# Designing a minibinder for a DUF3055 family protein

The target is a DUF3055 family protein from Bacillaceae, and the sequence used here may be just one domain of it. The binder is a helical miniprotein of 94 residues.

Target sequence: MKNISYLKDEIQDAKAQFISFKGDNKRFDLVIFTSPFFSEDKIVLDLNTNKYSKLNQETIEKTSDVEHALHYNEMEADEFRLFVKPLLKSDS

Starting binder: SRLRRFLESFFNRFLRWLRRKGIRARVTVADLLEVGDEVVALLRQGSEAGLRRAERIFYSGIRRKSPNLSESQVRWAADQVAKNLAHDLRKAAQ

The predicted pose of the binder on its target:
Amino acid sequence: MKNISYLKDEIQDAKAQFISFKGDNKRFDLVIFTSPFFSEDKIVLDLNTNKYSKLNQETIEKTSDVEHALHYNEMEADEFRLFVKPLLKSDS
Amino acid sequence: SRLRRFLESFFNRFLRWLRRKGIRARVTVADLLEVGDEVVALLRQGSEAGLRRAERIFYSGIRRKSPNLSESQVRWAADQVAKNLAHDLRKAAQ
């Protein structure tokens, strides 16, 4: 057995928000993960494509972080932003 | 056919999307279907020449039917329909 050294090895609780909605261009089945480990970002996973992106209020507006990362066309990305942007603002 | 139904669905969604962006193109799904099977095949293959041909055909159709749109609006719409169609065709082929 080889020696294994982890730079970080922590177990943390995370909130998983399961959101489904039907846009004009596709059905979105998403999981939004929130954890202090991600700081101000949330991980948004698309359960239909198995793609994800680490998003915040700034990066959700960027083509690299939505269209390219999630493999959405511009029509799908517009719908995604409409529904997901409010969920990135939540904070308590 | 499957391809025709796919294209009709896509063009309907594209025209609805344009309207939500405030662009009132007067082109119809039937007009957009004139892009033709040869060009669609090129888009499915990721052809850059196919993309430029598609854009030119879409531009001509949108320009002719939409005197209300500015040159920049017609150019943008033609670019968008070509790029989004190519993306969806390649995604469907996977």
């Amino acid at each position: 057995m080889k020696n294994i050294s982890y730079l970080k090895d922590e177990i943390q609780d995370a909130k998983a928000q399961f959101i489904s909605f039907k846009g004009d261009n596709k059905r979105f089945d998403l999981v939004i993960f929130t954890s202090p480990f991600f700081s101000e970002d949330k991980i948004v996973l698309d359960l239909n494509t198995n793609k994800y992106s680490k998003l915040n209020q700034e990066t959700i507006e960027k083509t690299s972080d939505v269209e390219h990362a999630l493999h959405y066309n511009e029509m799908e990305a517009d719908e995604f932003r409409l529904f997901v942007k409010p969920l990135l603002k939540s904070d308590s | 056919s499957r391809l025709r139904r796919f294209l009709e669905s896509f063009f309907n969604r594209f025209l609805r999307w344009l309207r939500r962006k405030g662009i009132r193109a007067r082109v119809t799904v039937a007009d957009l279907l004139e892009v033709g099977d040869e060009v669609v095949a090129l888009l499915r293959q990721g052809s850059e020449a196919g993309l430029r041909r598609a854009e030119r055909i879409f531009y001509s159709g949108i320009r002719r039917k939409s005197p209300n749109l500015s040159e920049s609006q017609v150019r943008w719409a033609a670019d968008q329909v070509a790029k989004n169609l190519a993306h969806d065709l390649r995604k469907a082929a996977q």

The site on the target combines a loop carrying D24 and N25, a second loop running through H71, Y72 and N73, and a helical stretch where greasy M75 sits among acidic E74, E76, D78 and E79. The binder meets it with helices 1 and 4.

Every structure and every change in binding described here is computed, not measured. Each trial makes a substitution in the working design, the best one so far, and is compared with it.

## Trial 1: K21I

K21I makes the modelled interaction weaker. The binder's K21, on helix 1, forms a salt bridge with target D78, which uncharged isoleucine cannot do. The variant has no reliable pose, so the missing charge is only a likely explanation. Lysine stays.

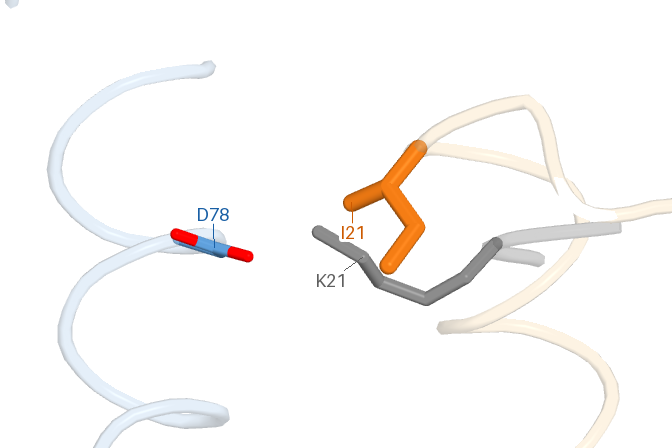
K21I beside target D78, with the old side chain in gray, the new one in orange and target residues in blue. Only one of the repeated predictions is pictured each time, with dashes for its possible hydrogen bonds; only those that persist from model to model count as bonds in the text.

## Trial 2: H87N

With H87N, the modelled interaction gets weaker. The binder's H87, on helix 4, rests against target N73. Asparagine is smaller and has no ring, so it may offer that loop too little surface, though its placement is uncertain. The working design keeps histidine.

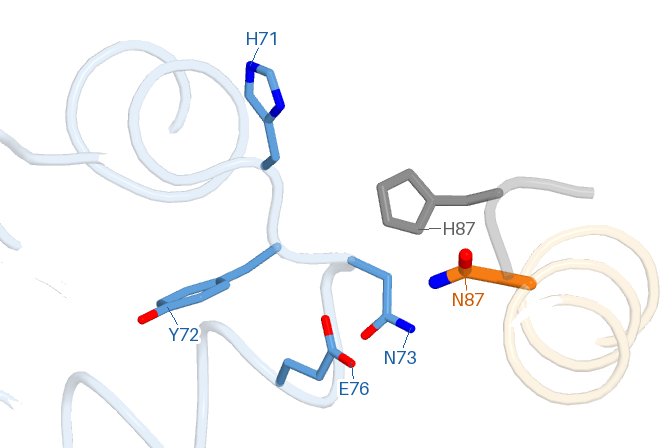
H87N with target H71, Y72, N73 and E76.

## Trial 3: N84S

N84S leaves the modelled interaction about the same. On binder helix 4, N84 touches target N73 and M75 and hydrogen bonds to the backbone of E74. The shorter serine retains only the N73 contact, which suggests the others are dispensable here. With nothing gained, N84 remains.

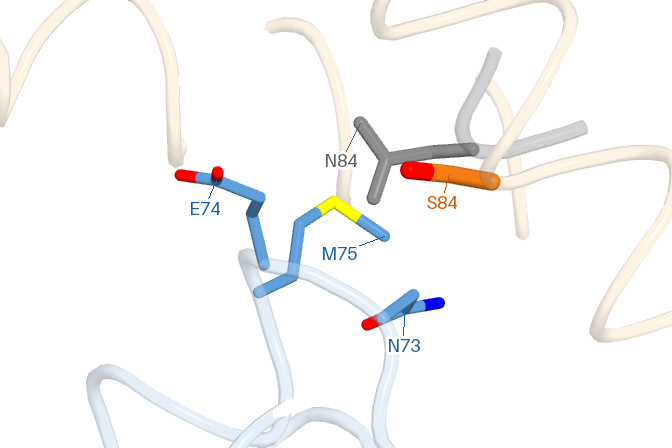
N84S with target N73, E74 and M75.

## Trial 4: R20M

The modelled interaction holds roughly steady with R20M. The binder's R20, on helix 1, pairs with target E79, while methionine is long and flexible but uncharged. The variant cannot be placed with confidence, so this is weak evidence that the salt bridge is expendable. Arginine is retained.

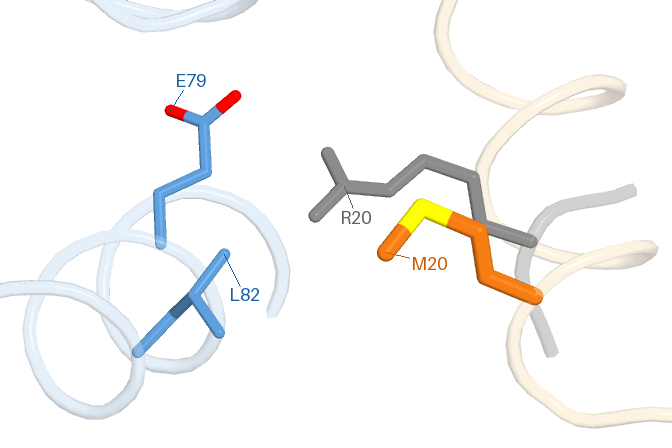
R20M with target E79 and L82.

## Trial 5: D88N

D88N weakens the modelled interaction. The binder's D88, on helix 4, hydrogen bonds to target N73 but lies near the like charge of E76. Asparagine should ease that repulsion, yet the variant finds no dependable pose. Perhaps the charged group is the better partner for N73, but the contacts do not settle it. D88 stays.

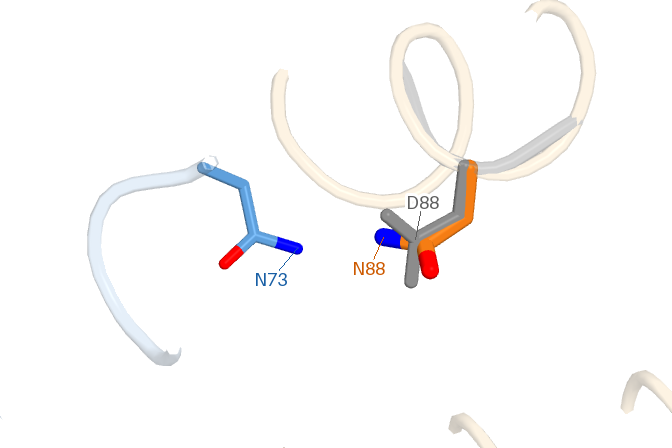
D88N near target N73, with the variant laid onto the earlier design's pose.

## Trial 6: W17H

Under W17H, the modelled interaction gets weaker. The binder's W17, on helix 1, lies against target E74 and M75 and hydrogen bonds to D78. Histidine is smaller and more polar, probably a poorer cover for methionine, although the variant's pose is uncertain. The substitution is dropped.

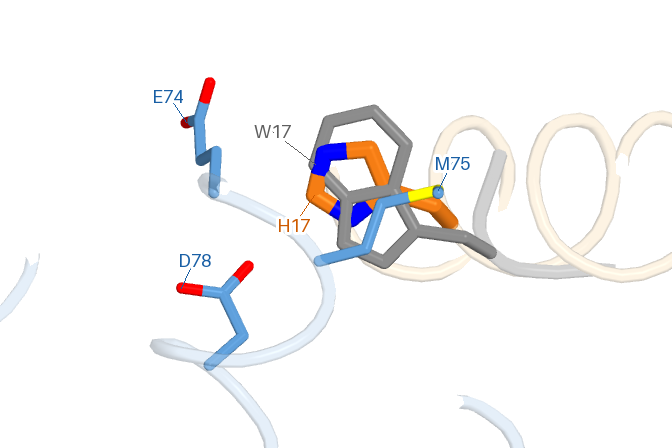
W17H with target E74, M75 and D78.

## Trial 7: R13A

R13A makes the modelled interaction stronger. On binder helix 1, R13 leans on target D24 and N25 and hydrogen bonds to N25. Alanine still touches both, and the binder's S9 now supplies a hydrogen bond to N25. A small side chain may let the helix settle against this loop without having to accommodate a long, flexible arginine. R13A joins the working design.

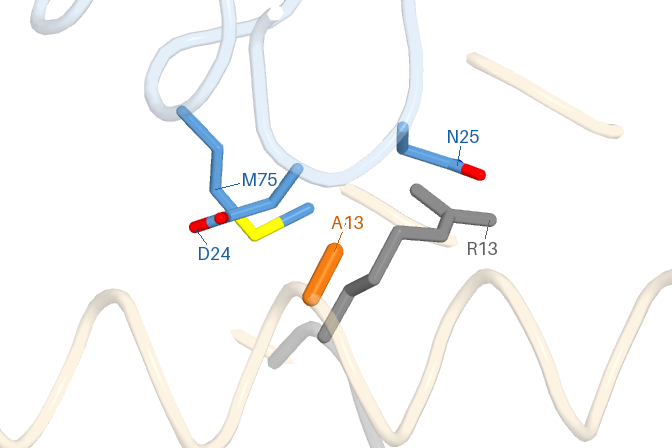
R13A with target D24, N25 and M75.

## Trial 8: H87F

With H87F, the modelled interaction gets much stronger. Where the binder's histidine touches only target N73, phenylalanine spreads across H71, Y72 and N73. Its broad, nonpolar ring appears to suit a loop that has rings of its own. The binder's N84 loses touch with M75, but H87F is carried forward alongside R13A.

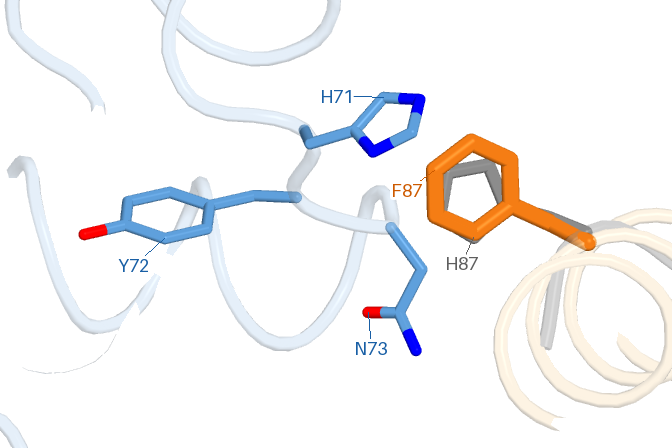
H87F with target H71, Y72 and N73.

## Trial 9: W17F

W17F leaves the modelled interaction essentially unchanged. Phenylalanine gives up the tryptophan's contact with target E74 and its hydrogen bond to D78, but lies against M75 and D78. Meanwhile, binder R20 gains a salt bridge to D78 and binder Q80 a hydrogen bond to E74, which may compensate. Taken with W17H, this suggests that a large, greasy ring matters more than the hydrogen bond. W17 stays.

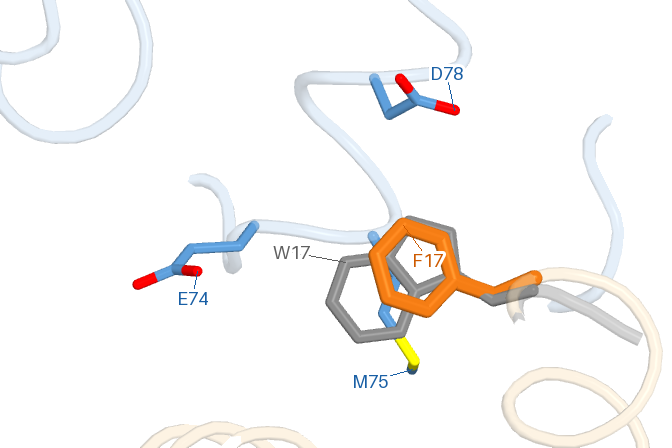
W17F with target E74, M75 and D78.

## Trial 10: Q45E

Q45E makes no real difference to the modelled interaction. Position 45 is on binder helix 2, and neither glutamine nor glutamate makes lasting contact with the target, so the added charge probably goes unfelt. It is not adopted.

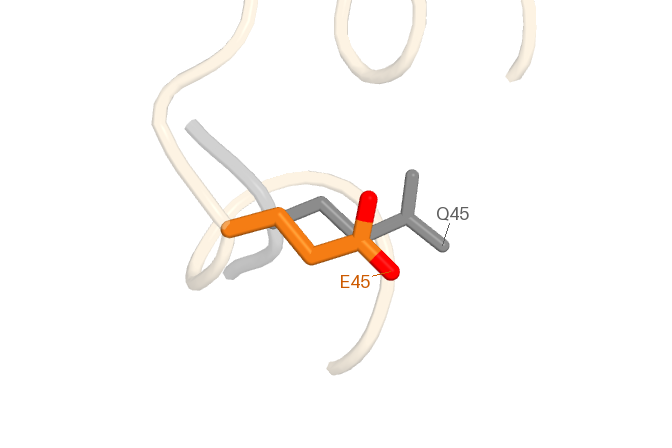
Q45E, with no target residue close enough to be drawn.

## Trial 11: S9G

The modelled interaction gets stronger with S9G. The binder's S9, on helix 1, hydrogen bonds to target N25, whereas glycine only grazes it, and binder A13 loses its N25 contact too. These losses do not explain the gain, especially as glycine usually destabilizes helices. S9G joins R13A and H87F in the working design.

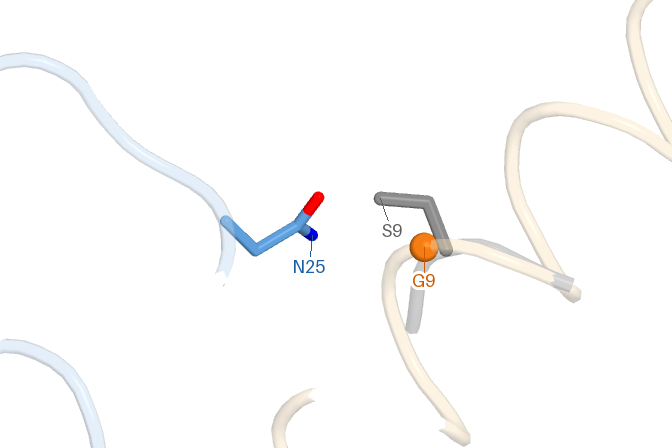
S9G beside target N25.

## Trial 12: F87L

F87L makes the modelled interaction much weaker. The binder's leucine reaches only target N73, giving up the phenylalanine's contacts with H71 and Y72. Both side chains are hydrophobic, so the flat shape and reach of the ring seem to be what counts. F87 is kept.

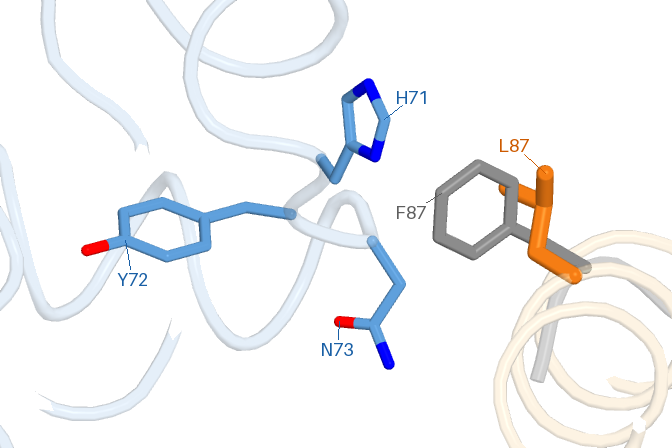
F87L with target H71, Y72 and N73.

## Trial 13: F10V

With F10V, the modelled interaction weakens sharply. The binder's F10, on helix 1, joins F14 and W17 in surrounding target M75. Valine is shorter and less suited to a helix, and may leave a gap beside the methionine, though no trustworthy pose emerges to show it. F10 remains.

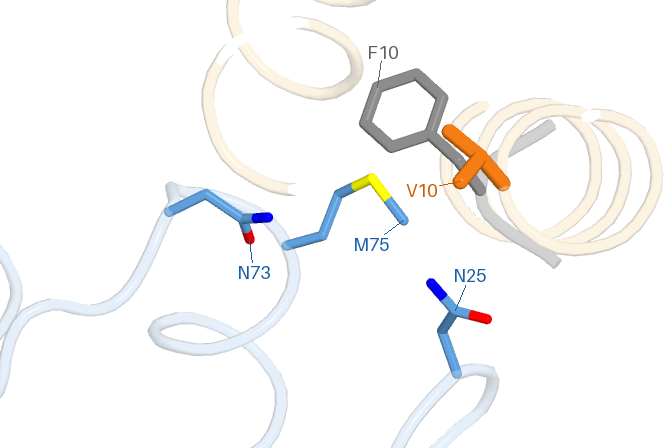
F10V with target N25, N73 and M75.

## Trial 14: N84D

N84D leaves the modelled interaction much weaker. The binder's N84 touches target N73 and hydrogen bonds to the E74 backbone, and the aspartate variant has no clear pose. Since serine is tolerated earlier without that bond, the likelier problem is a negative charge facing an acidic helix. N84 stays.

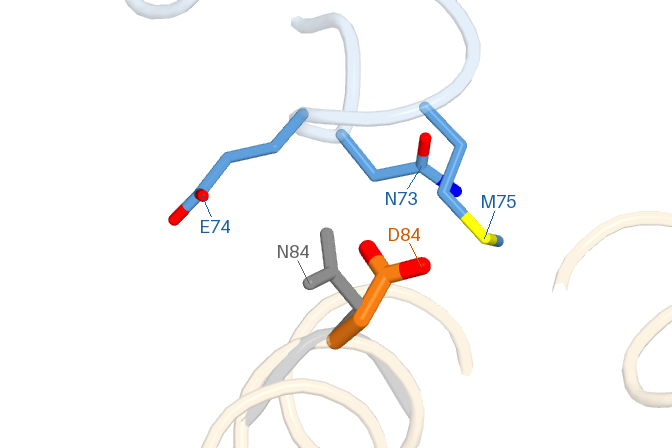
N84D with target N73, E74 and M75, the variant laid onto the earlier design's pose.

## Trial 15: F87H

Under F87H, the modelled interaction gets weaker. The restored histidine touches target Y72 and N73 but misses H71, and binder K91 loses its salt bridge to E76. The drop is smaller than with leucine, consistent with a ring being useful and a larger, nonpolar one fitting best. Phenylalanine stays.

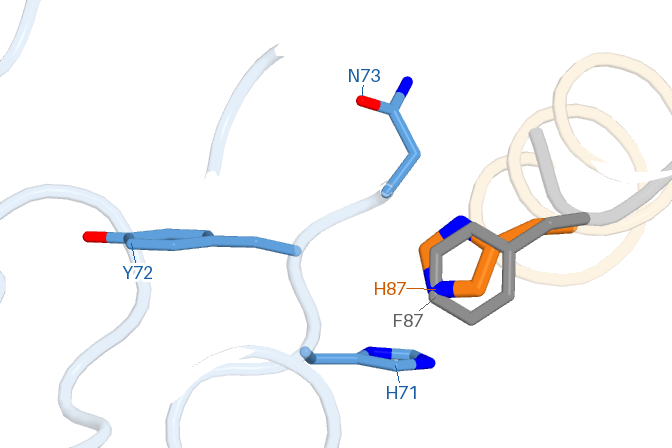
F87H with target H71, Y72 and N73.

## Trial 16: R20L

R20L makes the modelled interaction much weaker. In the working design, binder R20 now forms salt bridges with both target D24 and E79. Leucine makes no lasting contact, and binder K91 no longer rests against H71. Methionine also lacks the charge, yet changes little in trial 4, so leucine's shorter reach may matter, or arginine may count for more now that it also holds D24. R20 is retained.

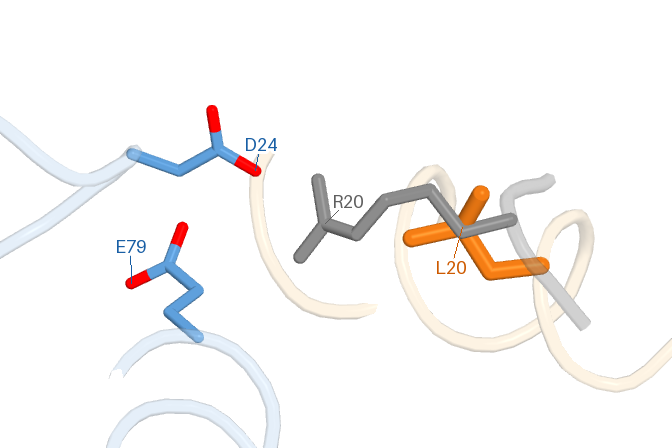
R20L with target D24 and E79.

## The resulting design

The best design carries S9G+R13A+H87F. Its modelled interaction is much stronger than that of the starting binder, and its interface is predicted with confidence.

Final binder: SRLRRFLEGFFNAFLRWLRRKGIRARVTVADLLEVGDEVVALLRQGSEAGLRRAERIFYSGIRRKSPNLSESQVRWAADQVAKNLAFDLRKAAQ

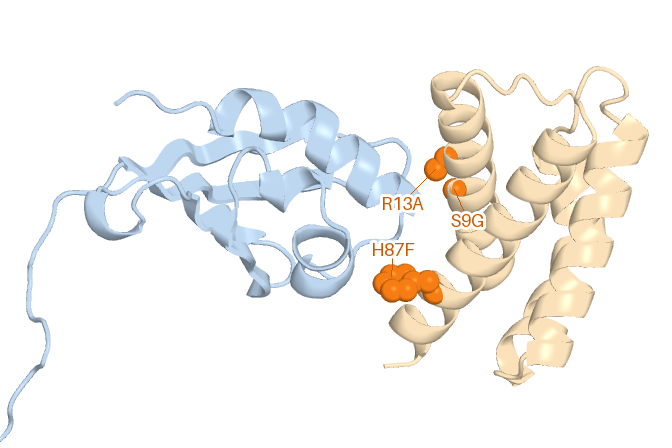
The final complex, with the target in pale blue, the binder in pale orange and side chains that differ from the start as orange spheres.

## What this target wants from a binder

The predictions favor aromatic side chains at two patches. Binder F87 covers target H71, Y72 and N73, and does better than histidine or leucine, while asparagine trails histidine. Binder F10, F14 and W17 surround target M75. Phenylalanine can stand in at position 17, but histidine there and valine at position 10 weaken predicted binding. F14 is untested.

Around these patches, the predictions favor positive charges that reach the target's acids: binder R16 to D24, R20 to D24 and E79, K21 to D78, and K91 to E76. R16 and K91 are supported by their contacts alone. Near the target's D24 and N25 loop, small residues do better, with glycine at binder position 9 and alanine at 13.

Beside target N73, the predictions favor neutral asparagine or serine at binder position 84, but aspartate at 88 despite nearby E76. They argue against an acid at 84, neutralizing D88 to asparagine, and branched, greasy side chains in place of R20 or K21.